# Side-chain changes at the interface between a minibinder and DNA gyrase

The target was DNA gyrase from Eubacteriales.

Target sequence: MSIALRNRREAYDQIEPKRPNRKAMILDVLTSGDPGGMTADEIGEKLVSEGKIPTNSPNFTRPRLTEMKAEGKVMIVGRRPGKSGCNTAVWKVKR

Starting minibinder sequence: DIIIIIIKALNGDLEAIKQLADYNNKLYAKIEQLEIDGKDSETTATATITTAITKIAVKAAKKLGIVKDNYDDDLVDLSKLAAQ

In silico complex, binder last:
């Protein structure tokens, strides 16, 4: 087998297309979802149910919400009990 | 001792990778409380730490070959990696 053939296969196997913009995915869920807003957990579960992400990982959703809040794109509008019974932030797109 | 755990993770210690994931989960809970309390500066600092720890843990997993080198770092479920 030539070196050129091996190199082509390795380059192909190592390249994964970037996912769609992570922030855009979260904003789309917030726009099309509950008009009263959604918690980070609810956003992640909806993305999983839509097949857009493989698992509801906090490192996908929570950092993006924090970044977008700092950018003025989303806001916290309230609190409601999460799975543990502790209040968790409710997020909306900021006008 | 987070620095020792980071060094162990980068040297291929799977338990250390799990410990980094657990630490991040605690920081995410802290970030949510800081956001509710309106403590923006502390929120940003803590979020920066979670980003750094995620990148370190994913780098370690890629070095072990259990995550593909070009896989999106944010889609890696670190808790599932440590369950193997």

All structures were modelled, and the effect of each change was judged by comparing predicted interfaces, with nothing measured experimentally.

## The binder helices facing target residues Pro58 to Thr66

The first design introduced Ala47→Asn into helix 3 of the binder, and computed binding went up. Alanine had made no stable contact with the target, whereas asparagine reached the target's helical residues Pro63 and Thr66. Binder Val76 also gained a backbone hydrogen bond to target Asn59. The longer side chain probably filled space that a methyl group left open. This design became the template, the best design so far and the basis for further changes.

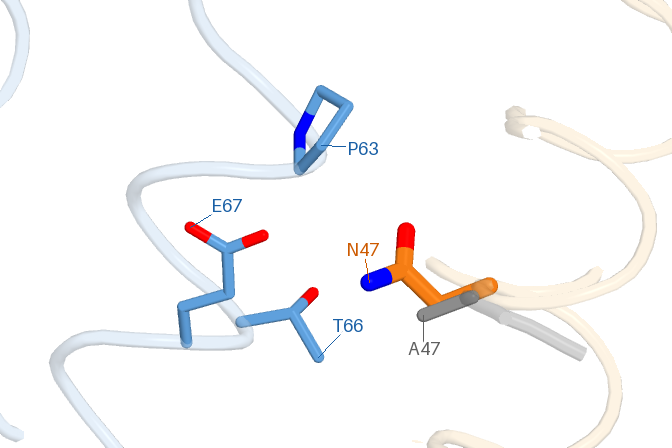
Ala47→Asn beside target Pro63, Thr66 and Glu67, with the old side chain in gray, the new one in orange and the target residues in blue. Each close-up shows one of several predicted models, with close polar atoms joined by dashes; a bond that most other predictions lack is treated as absent in the text.

With Thr43→Tyr, one turn earlier in the same helix, computed binding went down sharply. Threonine had only grazed target Thr66, and with tyrosine in its place no reliable pose was obtained. There were therefore no new contacts to interpret, although a large aromatic ring may simply have lacked room.

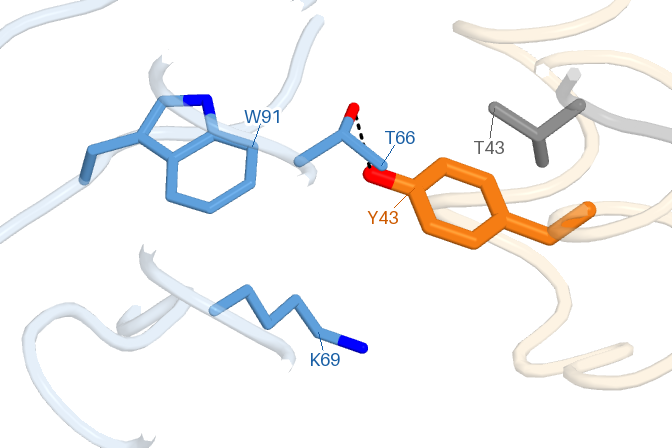
Thr43→Tyr with target Thr66, Lys69 and Trp91.

Asn47→Asp lowered computed binding relative to the template. Aspartate stayed against target Thr66 and formed a hydrogen bond to it, but left Pro63. Although binder Ile31 gained contact with target Arg62, binder Glu32 lost its salt bridge to that arginine, and binder Tyr28 came away from target Asn59 and Pro63. Because asparagine and aspartate are nearly equal in size, the added negative charge was the likely disturbance. Asn47 was retained.

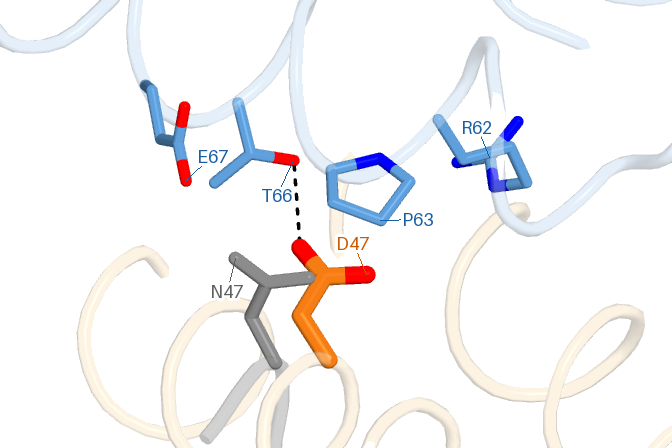
Asn47→Asp among target Arg62, Pro63, Thr66 and Glu67.

In helix 4, Ser79→Thr left computed binding essentially unchanged. Both side chains made only glancing contact with target Pro58, so the extra methyl group apparently had little to engage. The template kept serine.

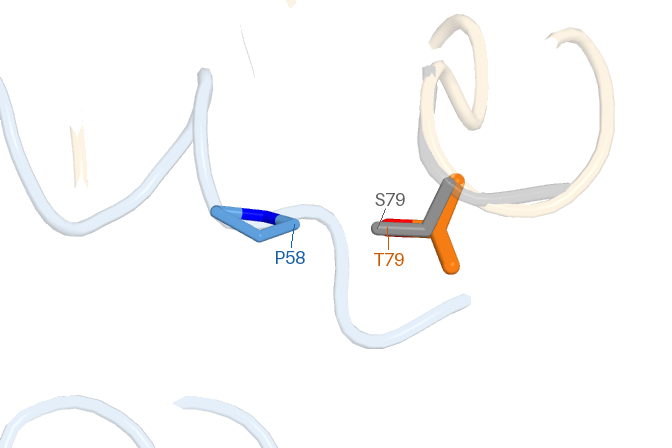
Ser79→Thr near target Pro58.

Computed binding went down when Tyr28→Phe removed a hydroxyl group from helix 2. The phenylalanine ring lay against the same target residues as tyrosine had: Pro58, Asn59, Arg62 and Pro63. The losses appeared in the binder loop before helix 4, where Asp74 gave up its backbone hydrogen bond to target Asn59 and Asp77 its hydrogen bond to target Thr55. The hydroxyl may have helped to seat this loop indirectly, though the ring's own contacts did not show how.

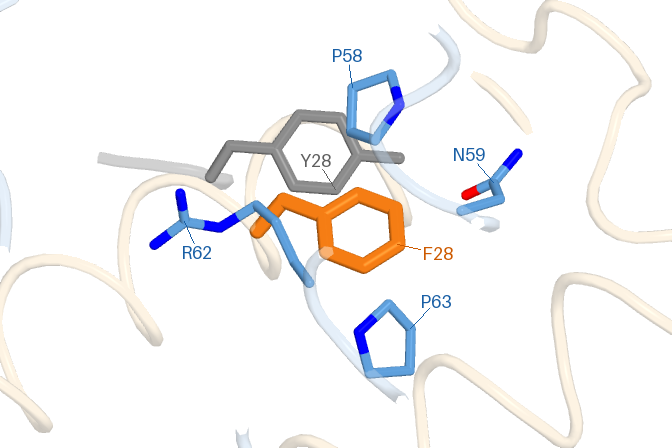
Tyr28→Phe against target Pro58, Asn59, Arg62 and Pro63.

At the same position, Tyr28→Arg also reduced computed binding. Arginine preserved the contact with target Pro58 and hydrogen-bonded to Asn59, but no longer covered Arg62 or Pro63. The same loop hydrogen bonds from binder Asp74 and Asp77 disappeared. A flexible, positively charged chain was presumably a poor substitute for a flat ring on a surface built partly from prolines and another arginine.

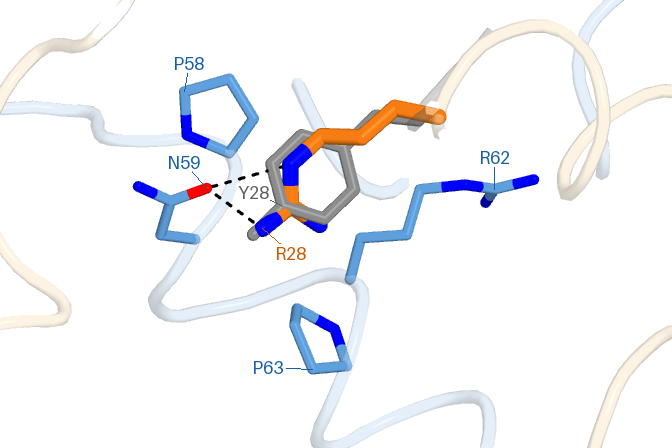
Tyr28→Arg with target Pro58, Asn59, Arg62 and Pro63.

The next design carried Thr43→Ala in helix 3, and computed binding rose. Like threonine, alanine only brushed target Thr66, and the new contacts arose on helix 2, where binder Ile31 settled against target Thr66 and binder Glu35 against target Lys69. Together with the tyrosine result, this suggested that a small residue at position 43 let the neighbouring helix approach more closely. Ala43 joined Asn47 in the template.

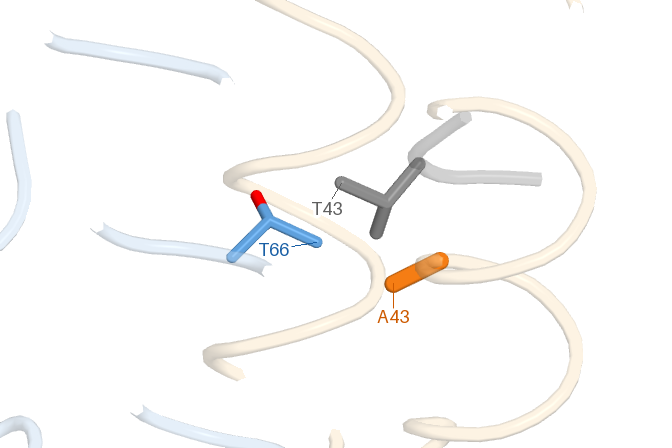
Thr43→Ala next to target Thr66.

## Helix 2 and the target strands

Shortening an acidic side chain through Glu32→Asp caused a large fall in computed binding. Glutamate had formed a salt bridge with target Arg62, rested against Thr88 and Ala89, and hydrogen-bonded to both Thr88 and the Ala89 backbone. Aspartate kept the interactions with Arg62 and Thr88 but lost those with Ala89. Binder Ile31 and Glu35 also lost their packing against target Thr66, and Glu35 its packing against Lys69. New contacts, including a salt bridge from binder Glu35 to target Lys69, did not compensate. Since the charge was unchanged, reach seemed decisive: glutamate could span the target's helix and strand without displacing its own neighbours.

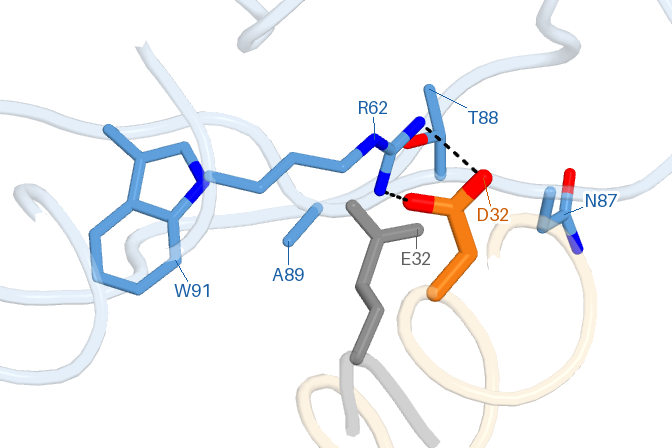
Glu32→Asp with target Arg62, Asn87, Thr88, Ala89 and Trp91.

The charge reversal Lys18→Glu, earlier in helix 2, made no appreciable difference to computed binding. Neither residue held a persistent contact with the target, which probably explained the indifference to charge. The change was not carried forward.

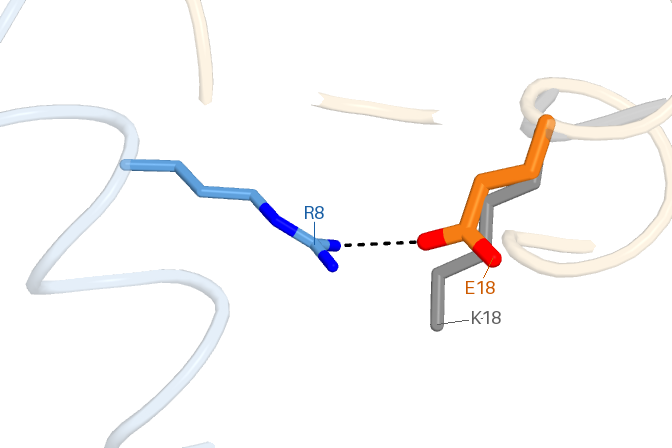
Lys18→Glu shown with target Arg8.

Ile36→Lys, at the other end of that helix, sent computed binding down. Isoleucine had lain against Arg79 and Ala89 in the target strands. Lysine still touched Arg79 but lost Ala89, and it placed its positive charge close to that of the arginine. An arginine can offer the hydrocarbon part of its side chain to a nonpolar partner, and here that arrangement was probably exchanged for repulsion and poorer packing.

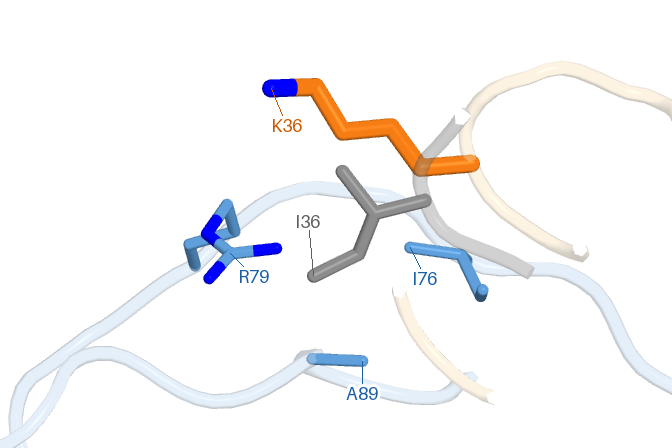
Ile36→Lys facing target Ile76, Arg79 and Ala89.

Computed binding dropped steeply with Glu35→Arg. In the template, glutamate hydrogen-bonded to target Thr66 and fitted against Thr66, Lys69 and Trp91. The arginine design could not be placed on the target with confidence, so any explanation remained tentative. A longer, positively charged residue would plausibly have been both crowded at this site and repelled by target Lys69.

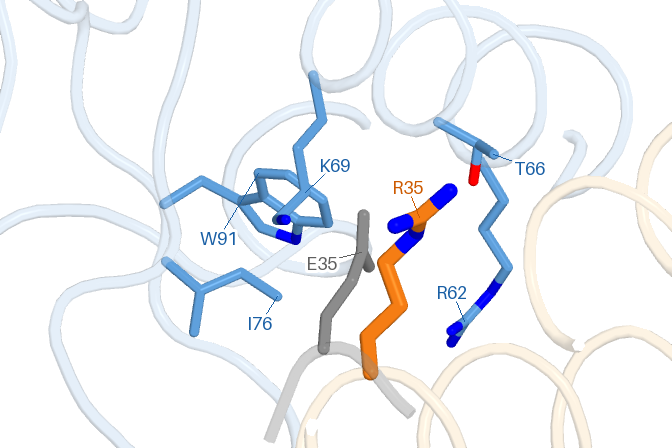
Glu35→Arg with target Arg62, Thr66, Lys69, Ile76 and Trp91.

## The surface near the target's amino terminus

In the design carrying Leu64→Trp, late in helix 3, computed binding went down. Leucine had made only marginal contact with target Met1, and tryptophan found no lasting partner despite its size. Elsewhere, target Asn59 gained a hydrogen bond from binder Tyr28 but lost the backbone hydrogen bond with binder Asp74. The local contacts did not explain the decline, although the bulky ring may have shifted the loop that follows the helix.

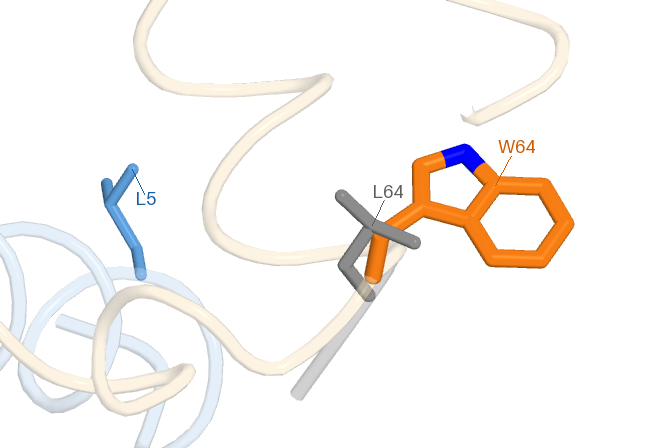
Leu64→Trp shown with target Leu5.

Just beyond helix 3, Ile66→Leu held computed binding at about the template's level. Isoleucine had rested against target Leu5 and Arg8, while leucine maintained no regular contact. That these interactions could go without evident cost suggested that they contributed little. Isoleucine remained in the template.

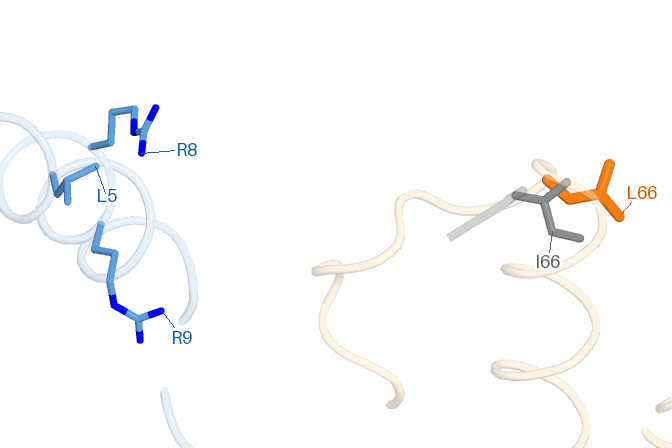
Ile66→Leu near target Leu5, Arg8 and Arg9.

## Helix 2 from target Arg79 to Pro58

Computed binding was little affected by Ile36→Leu. Leucine preserved the packing against target Arg79 and Ala89 and added a backbone hydrogen bond to Arg79. Further away, binder Asp74 gained a salt bridge with target Arg19, while binder Glu32 lost its hydrogen bond to target Thr88. Set beside the lysine design, this implied that nonpolar character mattered more at position 36 than the exact branching. The template kept Ile36.

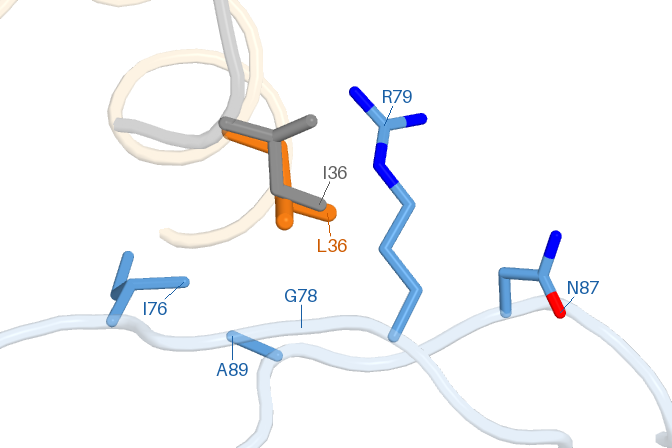
Ile36→Leu among target Ile76, Gly78, Arg79, Asn87 and Ala89.

Asn25→Leu, a turn before binder Tyr28, raised computed binding. Asparagine had scarcely reached target Pro58, whereas leucine packed against it. A proline ring presents a largely nonpolar face, which probably suited a hydrocarbon side chain better than an amide. The gain came despite the loss of the hydrogen bond from binder Glu32 to target Thr88, the contact of binder Thr54 with target Asn59, and a backbone hydrogen bond from binder Val76 to target Ser57. Leu25 entered the template alongside Ala43 and Asn47.

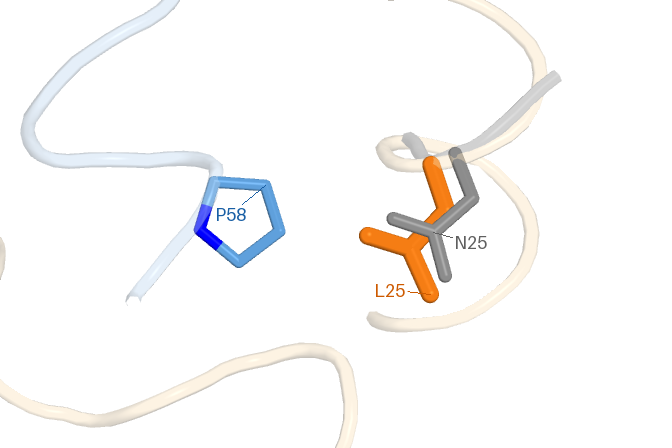
Asn25→Leu beside target Pro58.

On this template, Tyr28→Asp drove computed binding far down. Aspartate formed a salt bridge with target Arg62 but surrendered all of the ring's packing across Pro58, Asn59, Arg62 and Pro63. Binder Glu32 lost its own bridge to Arg62, so one ion pair had merely replaced another. Binder Leu25 also left target Pro58, and binder Ile31 moved from target Thr66 to Arg62. Charge complementarity apparently could not make up for the missing aromatic surface.

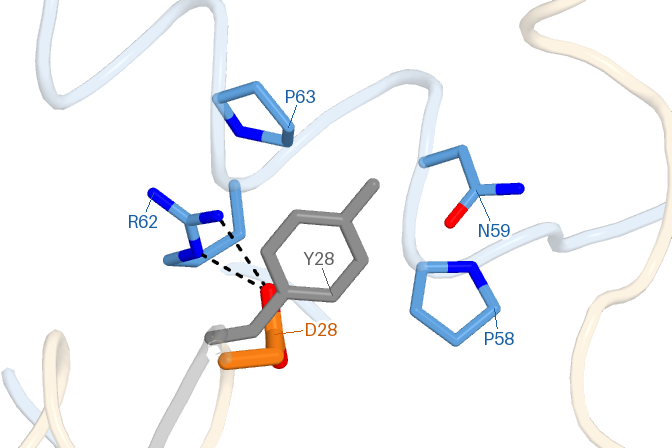
Tyr28→Asp with target Pro58, Asn59, Arg62 and Pro63.

## The binder loop around target Asn59

With Asp73→Pro, computed binding stayed about where it was. Both residues made a backbone hydrogen bond to target Asn59, an interaction that evidently did not need the acidic side chain. Binder Asp72 gained a salt bridge with target Arg22, and binder Val76 a backbone hydrogen bond to target Ser57, but these brought no clear net benefit. Proline was not adopted.

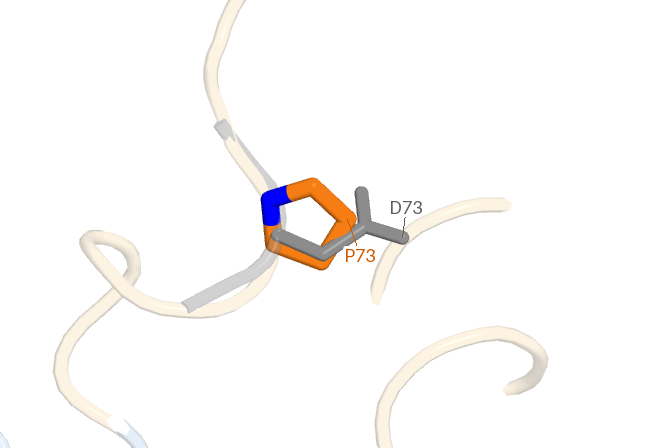
Asp73→Pro in the binder loop, with no target residue near enough to be drawn.

Val76→Gln, further along the loop, brought computed binding down. Valine had made a backbone hydrogen bond to target Asn59, whereas glutamine only skimmed Ser57. Binder Asp73 and Asp74 lost their backbone bonds to Asn59 as well, and the salt bridge between binder Glu32 and target Arg62 opened. A new hydrogen bond from binder Tyr28 to target Asn59 did not offset this. Although valine bonded through its backbone, its compact, branched side chain may have held the loop in a shape that served its neighbours too. Val76 was retained.

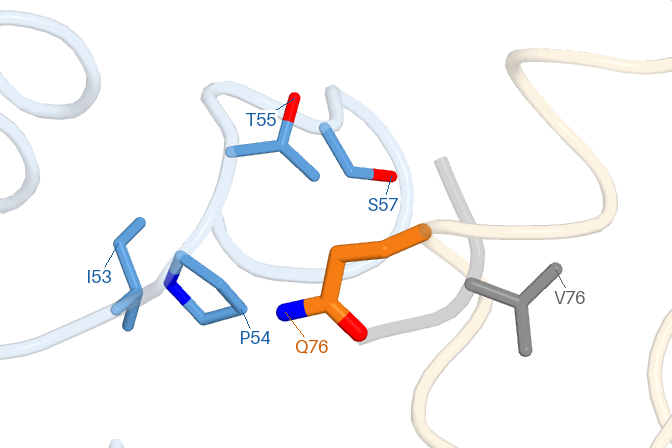
Val76→Gln near target Ile53, Pro54, Thr55 and Ser57.

## The interface as a whole

The best design was the template carrying Asn25→Leu/Thr43→Ala/Ala47→Asn. Its computed binding was far above that of the starting minibinder, and its interface was predicted with confidence.

Final sequence: DIIIIIIKALNGDLEAIKQLADYNLKLYAKIEQLEIDGKDSEATATNTITTAITKIAVKAAKKLGIVKDNYDDDLVDLSKLAAQ

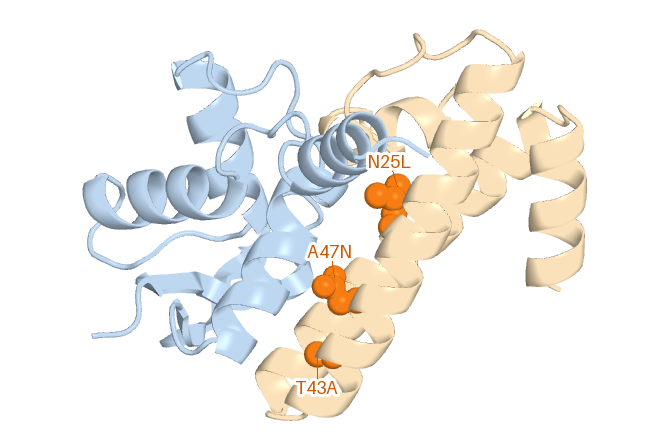
The whole final complex, with the target in pale blue, the binder in pale orange and the side chains that differ from the start as orange spheres.

The predictions favored a binder that laid helix 2 across the target's Pro58 to Lys69 stretch and onto the adjoining strands. Tyrosine was preferred at binder position 28 over phenylalanine, arginine and aspartate. Position 32 called for the full length of glutamate to reach both target Arg62 and Ala89, and binder Glu35 suited the site formed by target Thr66, Lys69 and Trp91. Nonpolar residues flanked this core, with leucine at position 25 against target Pro58 and either isoleucine or leucine at position 36 against target Arg79 and Ala89. On helix 3, the preference was for a small residue at position 43 and a neutral amide at position 47.

The modelled interface also drew on the binder loop, whose backbone engaged target Asn59 and fared better with valine than glutamine at position 76. Salt bridges from binder Asp74 to target Arg22 and Arg64, and from binder Asp40 to target Lys69, were present in the starting and final designs, although neither aspartate was varied. The predictions argued against bulky aromatic residues at binder positions 43 and 64, positive charge at 35 and 36, aspartate at 28, 32 and 47, and changes that loosened the loop's hold on target Asn59.